# Exploring a nanobody's interface with an SMI1/KNR4 family protein

The target is a bacterial SMI1/KNR4 family protein: MNKDLEAFKEHLSWLIHPSQIDTVSEAEISLSPKFTDTFPILTDLISQARVLNLDIDHQPHRLFSWTNKNHEIFGWLNKTEPDFTSPLPFIEEHRLLLDEIGGIRESFNQPHPSLSNNQEFMFLGSECSLGINDWDDHYEDLCNNENQLPIDFKNFITFVIEANGNATVYDPKTKEVFLFAHDHAFDNVDFLENQPEYTFHTFHNITYFADYVEALAQEWKNELL

The starting nanobody, numbered sequentially rather than by an antibody scheme, is: DVQLVESGGGLVQAGGSLGLSCAASGTIFGYHFWGWYRQAPGKQREMVATSYASGRTTYADSAKGRFTISRDNAKNTVYLQMNSLKPEDTAVYYCNYHVFDGRGGSAKYWGQGTQVTVSS

Predicted structure:
Amino acid sequence: MNKDLEAFKEHLSWLIHPSQIDTVSEAEISLSPKFTDTFPILTDLISQARVLNLDIDHQPHRLFSWTNKNHEIFGWLNKTEPDFTSPLPFIEEHRLLLDEIGGIRESFNQPHPSLSNNQEFMFLGSECSLGINDWDDHYEDLCNNENQLPIDFKNFITFVIEANGNATVYDPKTKEVFLFAHDHAFDNVDFLENQPEYTFHTFHNITYFADYVEALAQEWKNELL
Amino acid sequence: DVQLVESGGGLVQAGGSLGLSCAASGTIFGYHFWGWYRQAPGKQREMVATSYASGRTTYADSAKGRFTISRDNAKNTVYLQMNSLKPEDTAVYYCNYHVFDGRGGSAKYWGQGTQVTVSS
């Protein structure tokens, strides 16, 4: 019995019934030089993963599994979406991530989160959207009430959504990352200058999408046994 | 499948007070927040107050110190207490309800509005 598959079933059966899993095989991940140059910390984390290929509802997935310092299995269920097409203006770094490891459909036993909490997905191309996760009118109304110029957000890409509607976005022109959050307990963010409080935030020591990915990878790497 | 019903509007003299309420009918799932908006004839809708699920509130500058938003989750109802009313507060007041379903979806609902008229 594969312990990584059993840990996945134990932690994610609320989302994915075991009968939806069609095939399982062990895999090794080969990362391109461009990936390793762009995401060195993520590359190190992936190099230490145990990887299973899963077909779930006849769609290809990869289960990345690690063991933490408490001897518990923690991991990512990624979806690899080989036939996915999108009109969204994904930046090169995001496409590289999706092409080589896929987007994160779900996590289990994640480290204490500092970037997002209770997220519905991360990076997953089919779940990304333009804008700020339907906060458009509310944000503009807050800006009008406070006589502040709204940021031109309509071409931003939402690549993380939290269950409470908070969204993490990037500007495809600059590759800069922001958190749009109406409520949170994070201590590693600042309100964006000249904007209403509890709208756009910047992350401490994270400017670009690649920095965000590397910060996430570092969070997970810190918990490795 | 959610309907919002405002009540409490009417005619009041300047300096007076008025309490609005808005009750939601139907099934409510997920993370949600309430808002009050108003629209005077020939003007754009403007936000008045918001009550977030956490209990945090925001107010338009024109409402701060005079208006109080509150909610009763057991009754699926939001309230707006308006004190020290001015003729400039004359408008149709709408409640707004915004929900995130926890699966990446969202929905916005609006009431039909209630008229508030402040005479000088």
């Amino acid at each position: 019995m594969n312990k990584d598959l059993e840990a996945f079933k134990e932690h994610l059966s609320w989302l994915i019934h075991p009968s939806q899993i069609d095939t399982v095989s062990e895999a090794e991940i080969s990362l391109s030089p461009k990936f390793t140059d762009t995401f060195p910390i993520l590359t190190d984390l992936i190099s230490q993963a145990r990887v299973l290929n899963l077909d779930i509802d006849h769609q290809p997935h990869r289960l990345f599994s690690w063991t933490n310092k408490n001897h518990e299995i923690f991991g990512w269920l990624n979806k690899t979406e080989p036939d996915f097409t999108s009109p969204l203006p994904f930046i090169e770094e995001h496409r590289l991530l999706l092409d080589e490891i896929g987007g994160i459909r779900e996590s289990f036993n994640q480290p204490h989160p500092s970037l997002s909490n209770n997220q519905e997905f991360m990076f997953l191309g089919s779940e990304c959207s333009l804008g700020i996760n339907d906060w458009d009118d509310h944000y503009e109304d807050l800006c009008n009430n406070e006589n502040q110029l709204p940021i031109d957000f309509k071409n931003f890409i939402t690549f993380v959504i939290e269950a409470n509607g908070n969204a993490t976005v990037y500007d495809p022109k600059t590759k800069e990352v922001f958190l749009f959050a109406h409520d949170h307990a994070f201590d590693n963010v600042d309100f964006l200058e000249n904007q209403p409080e509890y709208t756009f935030h910047t992350f401490h020591n994270i400017t670009y999408f690649a920095d965000y990915v590397e910060a996430l990878a570092q969070e997970w790497k810190n918990e490795l046994l | 499948d959610v309907q919002l019903v405002e009540s409490g509007g009417g005619l009041v003299q300047a300096g007076g007070s008025l309490g609005l309420s808005c009750a939601a009918s139907g099934t409510i799932f997920g993370y949600h927040f309430w808002g009050w908006y108003r629209q005077a004839p020939g003007k754009q809708r403007e936000m008045v107050a918001t009550s977030y699920a956490s209990g945090r509130t925001t107010y338009a500058d024109s409402a701060k110190g005079r208006f109080t938003i509150s909610r009763d989750n057991a009754k699926n109802t939001v309230y707006l207490q308006m004190n020290s009313l001015k003729p400039e507060d004359t408008a149709v007041y709408y409640c707004n309800y915004h929900v995130f379903d926890g699966r990446g979806g969202s929905a916005k609902y609006w009431g039909q509005g209630t008229q508030v008229t402040v005479s000088s």

All structures and binding effects here are model predictions, so experiments might show something different.

## 1. H98F

Would you expect H98F, in CDR3, to loosen the binder's hold on the target? No, it is predicted to tighten it. The histidine only grazes target D134, whereas phenylalanine packs against both D134 and W135. A larger, nonpolar ring probably makes a better neighbor for that tryptophan. Although binder A60 loses contact with target N145, this variant becomes the working design.

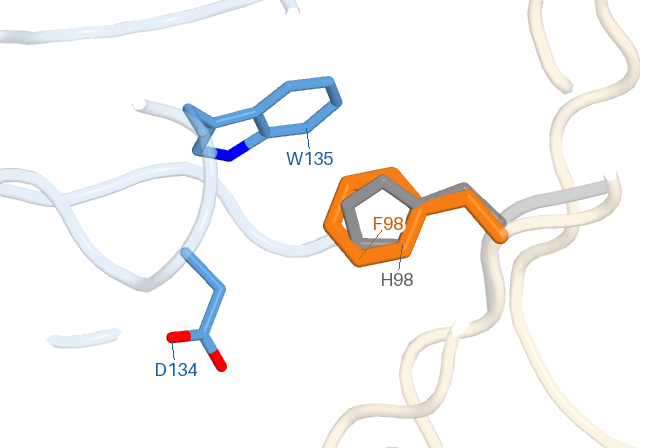
H98F beside target D134 and W135, with the old side chain gray, the new one orange and target residues blue. The close-ups each come from a single predicted structure, whose polar contacts are dashed; the description keeps to bonds found in a majority of the models.

## 2. F33L

What does F33L, in CDR1, do to affinity? It raises the predicted affinity. Leucine keeps the phenylalanine's contact with target W135 but gives up target H182. Meanwhile, binder Y31 leaves target A163, settles against H182 and hydrogen-bonds to D183, though binder S54 loses its packing against that aspartate. The smaller hydrophobic side chain may leave the tyrosine room to sit better. F33L joins H98F in the working design.

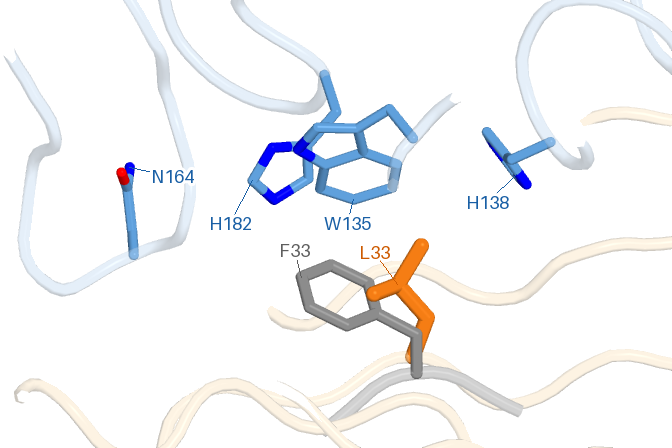
F33L with target W135, H138, N164 and H182.

## 3. F29S

Up, down or flat: where does F29S take binding? About flat, in the prediction. Neither side chain at this CDR1 position makes lasting contact with the target. Binder R103 gains a salt bridge to target E106 and a hydrogen bond to the backbone of target E120, without evident benefit. The working design stays as it is.

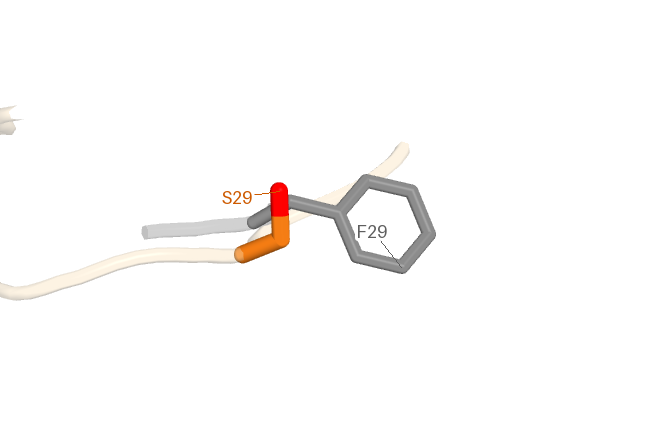
F29S, with no target residue near enough to draw.

## 4. L33R and F100I

Does pairing L33R with F100I hurt binding? Yes, predicted binding falls sharply, and the binder cannot be placed reliably. In the working design, both positions lie against target W135, and F100 in CDR3 also covers target N164 and G165. A charge in this hydrophobic cluster could be costly, as could losing the ring, but the trial cannot separate the two.

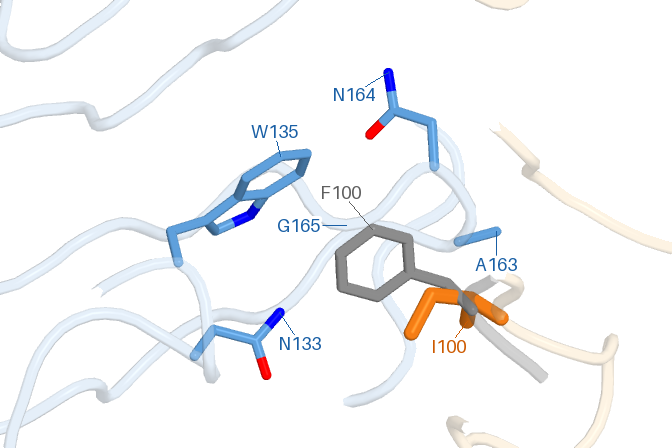
F100I, laid onto the earlier design's pose, near target W135, N164 and G165.

## 5. Y52L and S54D

Would you expect Y52L with S54D, both in CDR2, to loosen the hold? Yes, the modelled hold loosens greatly, leaving no dependable binding arrangement. Binder Y52 normally hydrogen-bonds to target H138 and rests against H138, H182 and D183, while binder S54 hydrogen-bonds to D183. Leucine lacks the tyrosine's hydroxyl, and aspartate may repel D183, so either substitution could be responsible.

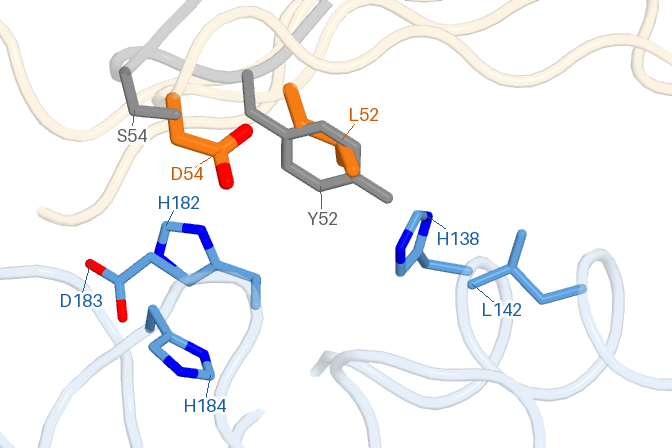
Y52L and S54D near target H138, H182 and D183.

## 6. Y52L

What, then, does Y52L alone do to affinity? It reduces predicted affinity severely, again with no trustworthy placement. This substitution is therefore damaging even with binder S54 intact. Hydrophobicity alone seems insufficient beside target H138 and H182, which probably favor a flat ring, a hydrogen-bonding hydroxyl, or both.

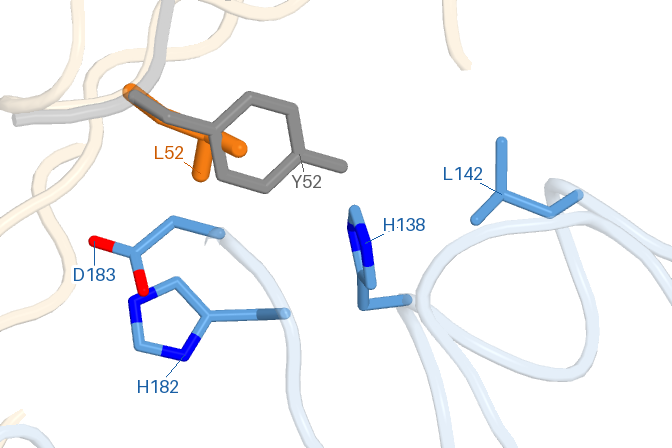
Y52L with target H138, L142, H182 and D183.

## 7. Y52D

Does binding go up, down or stay flat with Y52D? Far down, by prediction, and the binder's position is uncertain. Aspartate can accept hydrogen bonds, but it is short, has no ring and brings negative charge near target D183. Neither replacement offers tyrosine's combination of reach, aromatic surface and polarity, which may explain both losses.

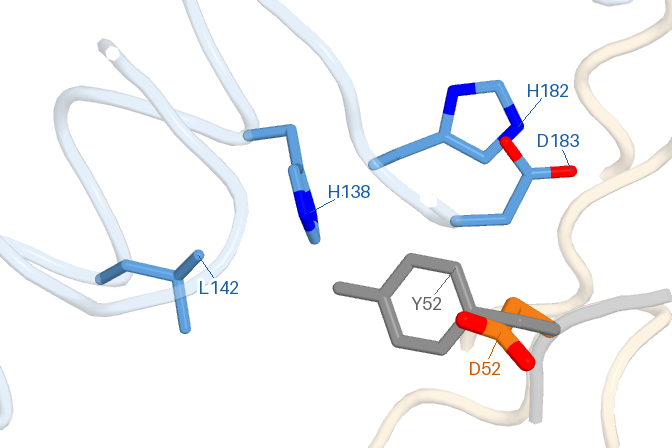
Y52D with target H138, L142, H182 and D183.

## 8. Y31H and R56W

Do Y31H in CDR1 and R56W in CDR2 hurt binding? Yes, computed binding suffers heavily. The new histidine still meets target N164 and H182 but loses D183. The tryptophan lies against target H184 and Y198, without arginine's salt bridge to D183 or its hydrogen bond to the H182 backbone. Packing apparently cannot replace these polar bonds, though neither substitution can be blamed individually.

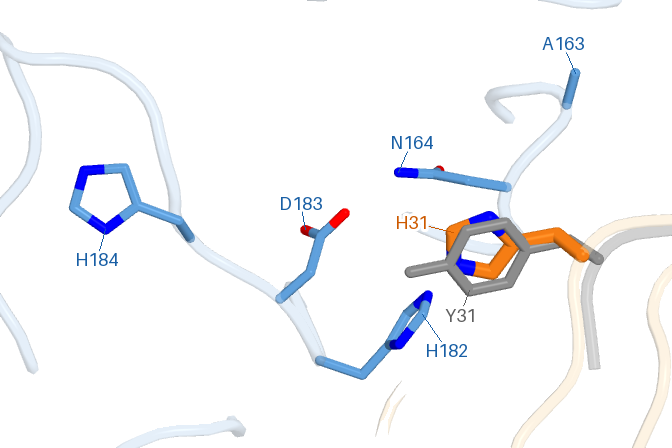
Y31H near target N164, H182 and D183.

## 9. G102V

Should G102V, in CDR3, loosen the hold? No, the predicted hold is essentially unchanged. Glycine skims target E120 and A163, and valine skims only E120, so this position appears peripheral. Binder R103 engages target E106 and E120, again with no clear advantage, and the substitution is not kept.

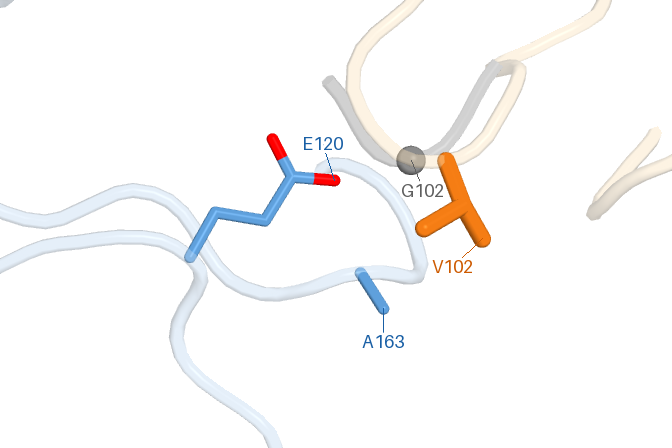
G102V beside target E120 and A163.

## 10. S54D and R56H

What happens to affinity with S54D and R56H together? It is predicted to drop. The aspartate touches target D183 without serine's hydrogen bonds. The histidine retains target Y198 but loses arginine's bonds to H182 and D183. Binder Y31 also loses its H182 contact and its hydrogen bond to D183. Stripping this acidic target residue of its polar partners is a likely cause, with each substitution's share unknown.

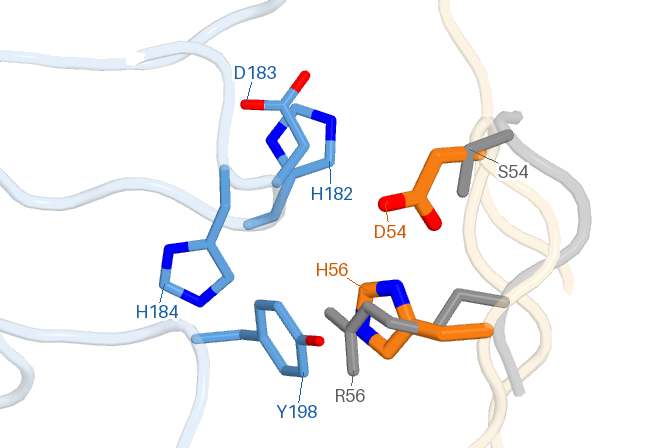
S54D and R56H with target H182, D183, H184 and Y198.

## 11. S106Y

Up, down or flat for S106Y, in CDR3? Steeply down, in the model. Serine hydrogen-bonds to target D134, whereas tyrosine hardly touches it. Both carry a hydroxyl, but tyrosine's sits much farther from the backbone and probably overshoots its partner.

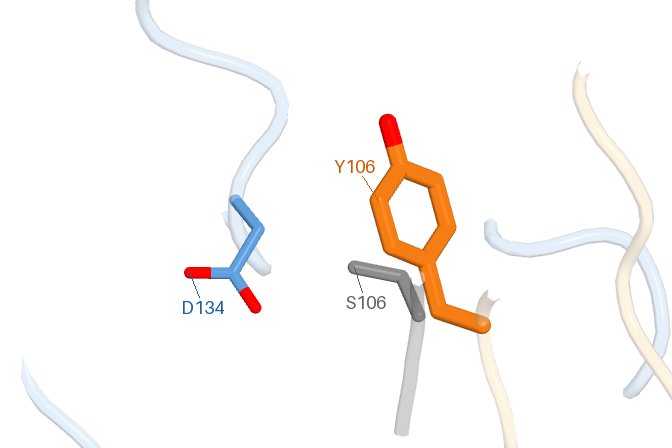
S106Y beside target D134.

## 12. T50Q

Does T50Q, in CDR2, hurt binding? Yes, predicted binding is much weaker. Threonine sits against target H138, which glutamine only brushes. Binder framework residue M47 also loses target H138, D141 and L142, touching N145 instead. The longer side chain may disturb how the binder seats against this helical surface.

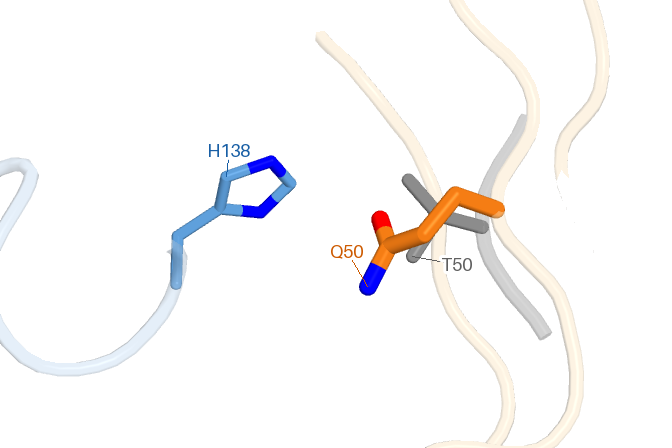
T50Q beside target H138.

## 13. A53G and S54I

Would you expect A53G with S54I to loosen the hold? Yes, the predicted hold is far looser, and no convincing complex emerges. Binder A53 makes only glancing contact with target D183, while S54 bonds to it through both backbone and side chain. Isoleucine replaces a hydroxyl with bulk, and glycine may make CDR2 more flexible; either could contribute.

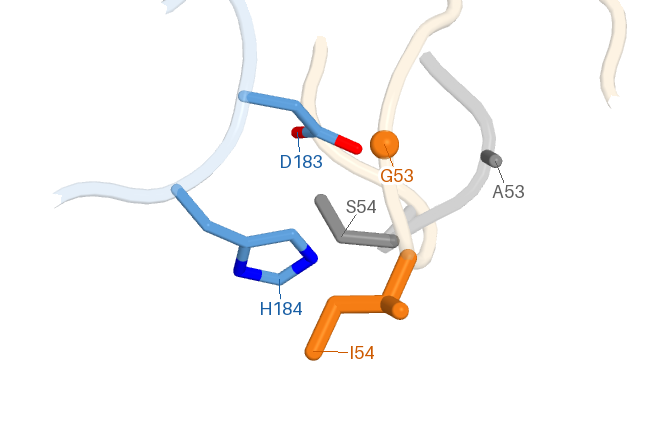
A53G and S54I, laid onto the earlier design's pose, near target D183 and H184.

## 14. F29S and D101L

What does combining F29S with D101L, in CDR3, do to affinity? It raises the computed affinity, and both substitutions enter the working design. Neither position contacts the target steadily, before or after. Binder R103 gains contacts with target E106 and E120, but the same ones appear with G102V to no benefit, so they do not explain the gain. Because F29S alone is neutral, D101L seems to matter, either by itself or in combination.

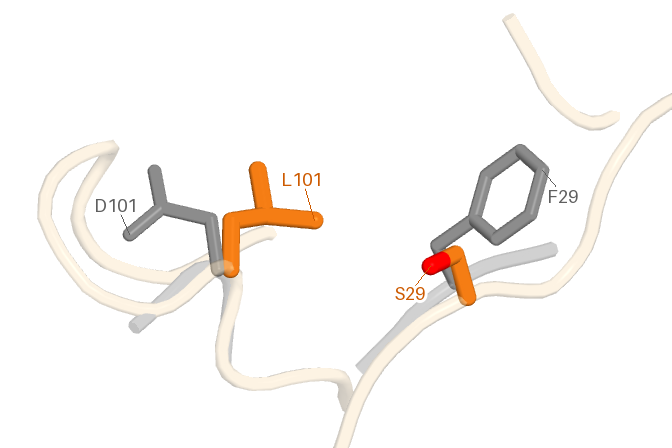
F29S and D101L, with no target residue near enough to draw.

## What the target favors

The best design carries F29S, F33L, H98F and D101L, and is predicted to bind far better than the starting nanobody, with a confidently modelled interface.

Its sequence is: DVQLVESGGGLVQAGGSLGLSCAASGTISGYHLWGWYRQAPGKQREMVATSYASGRTTYADSAKGRFTISRDNAKNTVYLQMNSLKPEDTAVYYCNYFVFLGRGGSAKYWGQGTQVTVSS

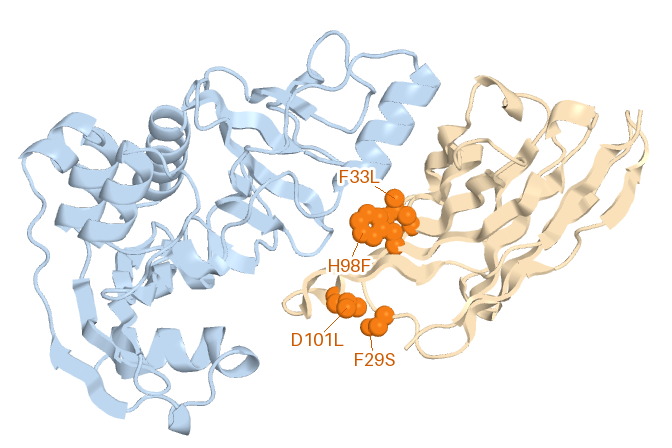
The final complex, with the target pale blue, the binder pale orange and the side chains changed by F29S, F33L, H98F and D101L as orange spheres.

The predictions favor a hydrophobic cluster around target W135, with leucine at binder position 33 and phenylalanines at 98 and 100. At target H138, they favor a compact threonine at binder position 50 and a tyrosine at 52. Around target D183, they favor the hydrogen-bond donors and positive charge supplied by binder Y31, S54 and R56, while target D134 suits the short hydroxyl side chain of binder S106. Binder Y37, M47, R103 and K108 also make contacts, though no trial replaces them.

The clearest things to avoid are leucine or aspartate at binder position 52, glutamine at 50 and tyrosine at 106. Paired substitutions also argue against disrupting the cluster on target W135 or removing the polar partners of target D183. Binder positions 29, 101 and 102, with little or no direct contact, appear more open to change.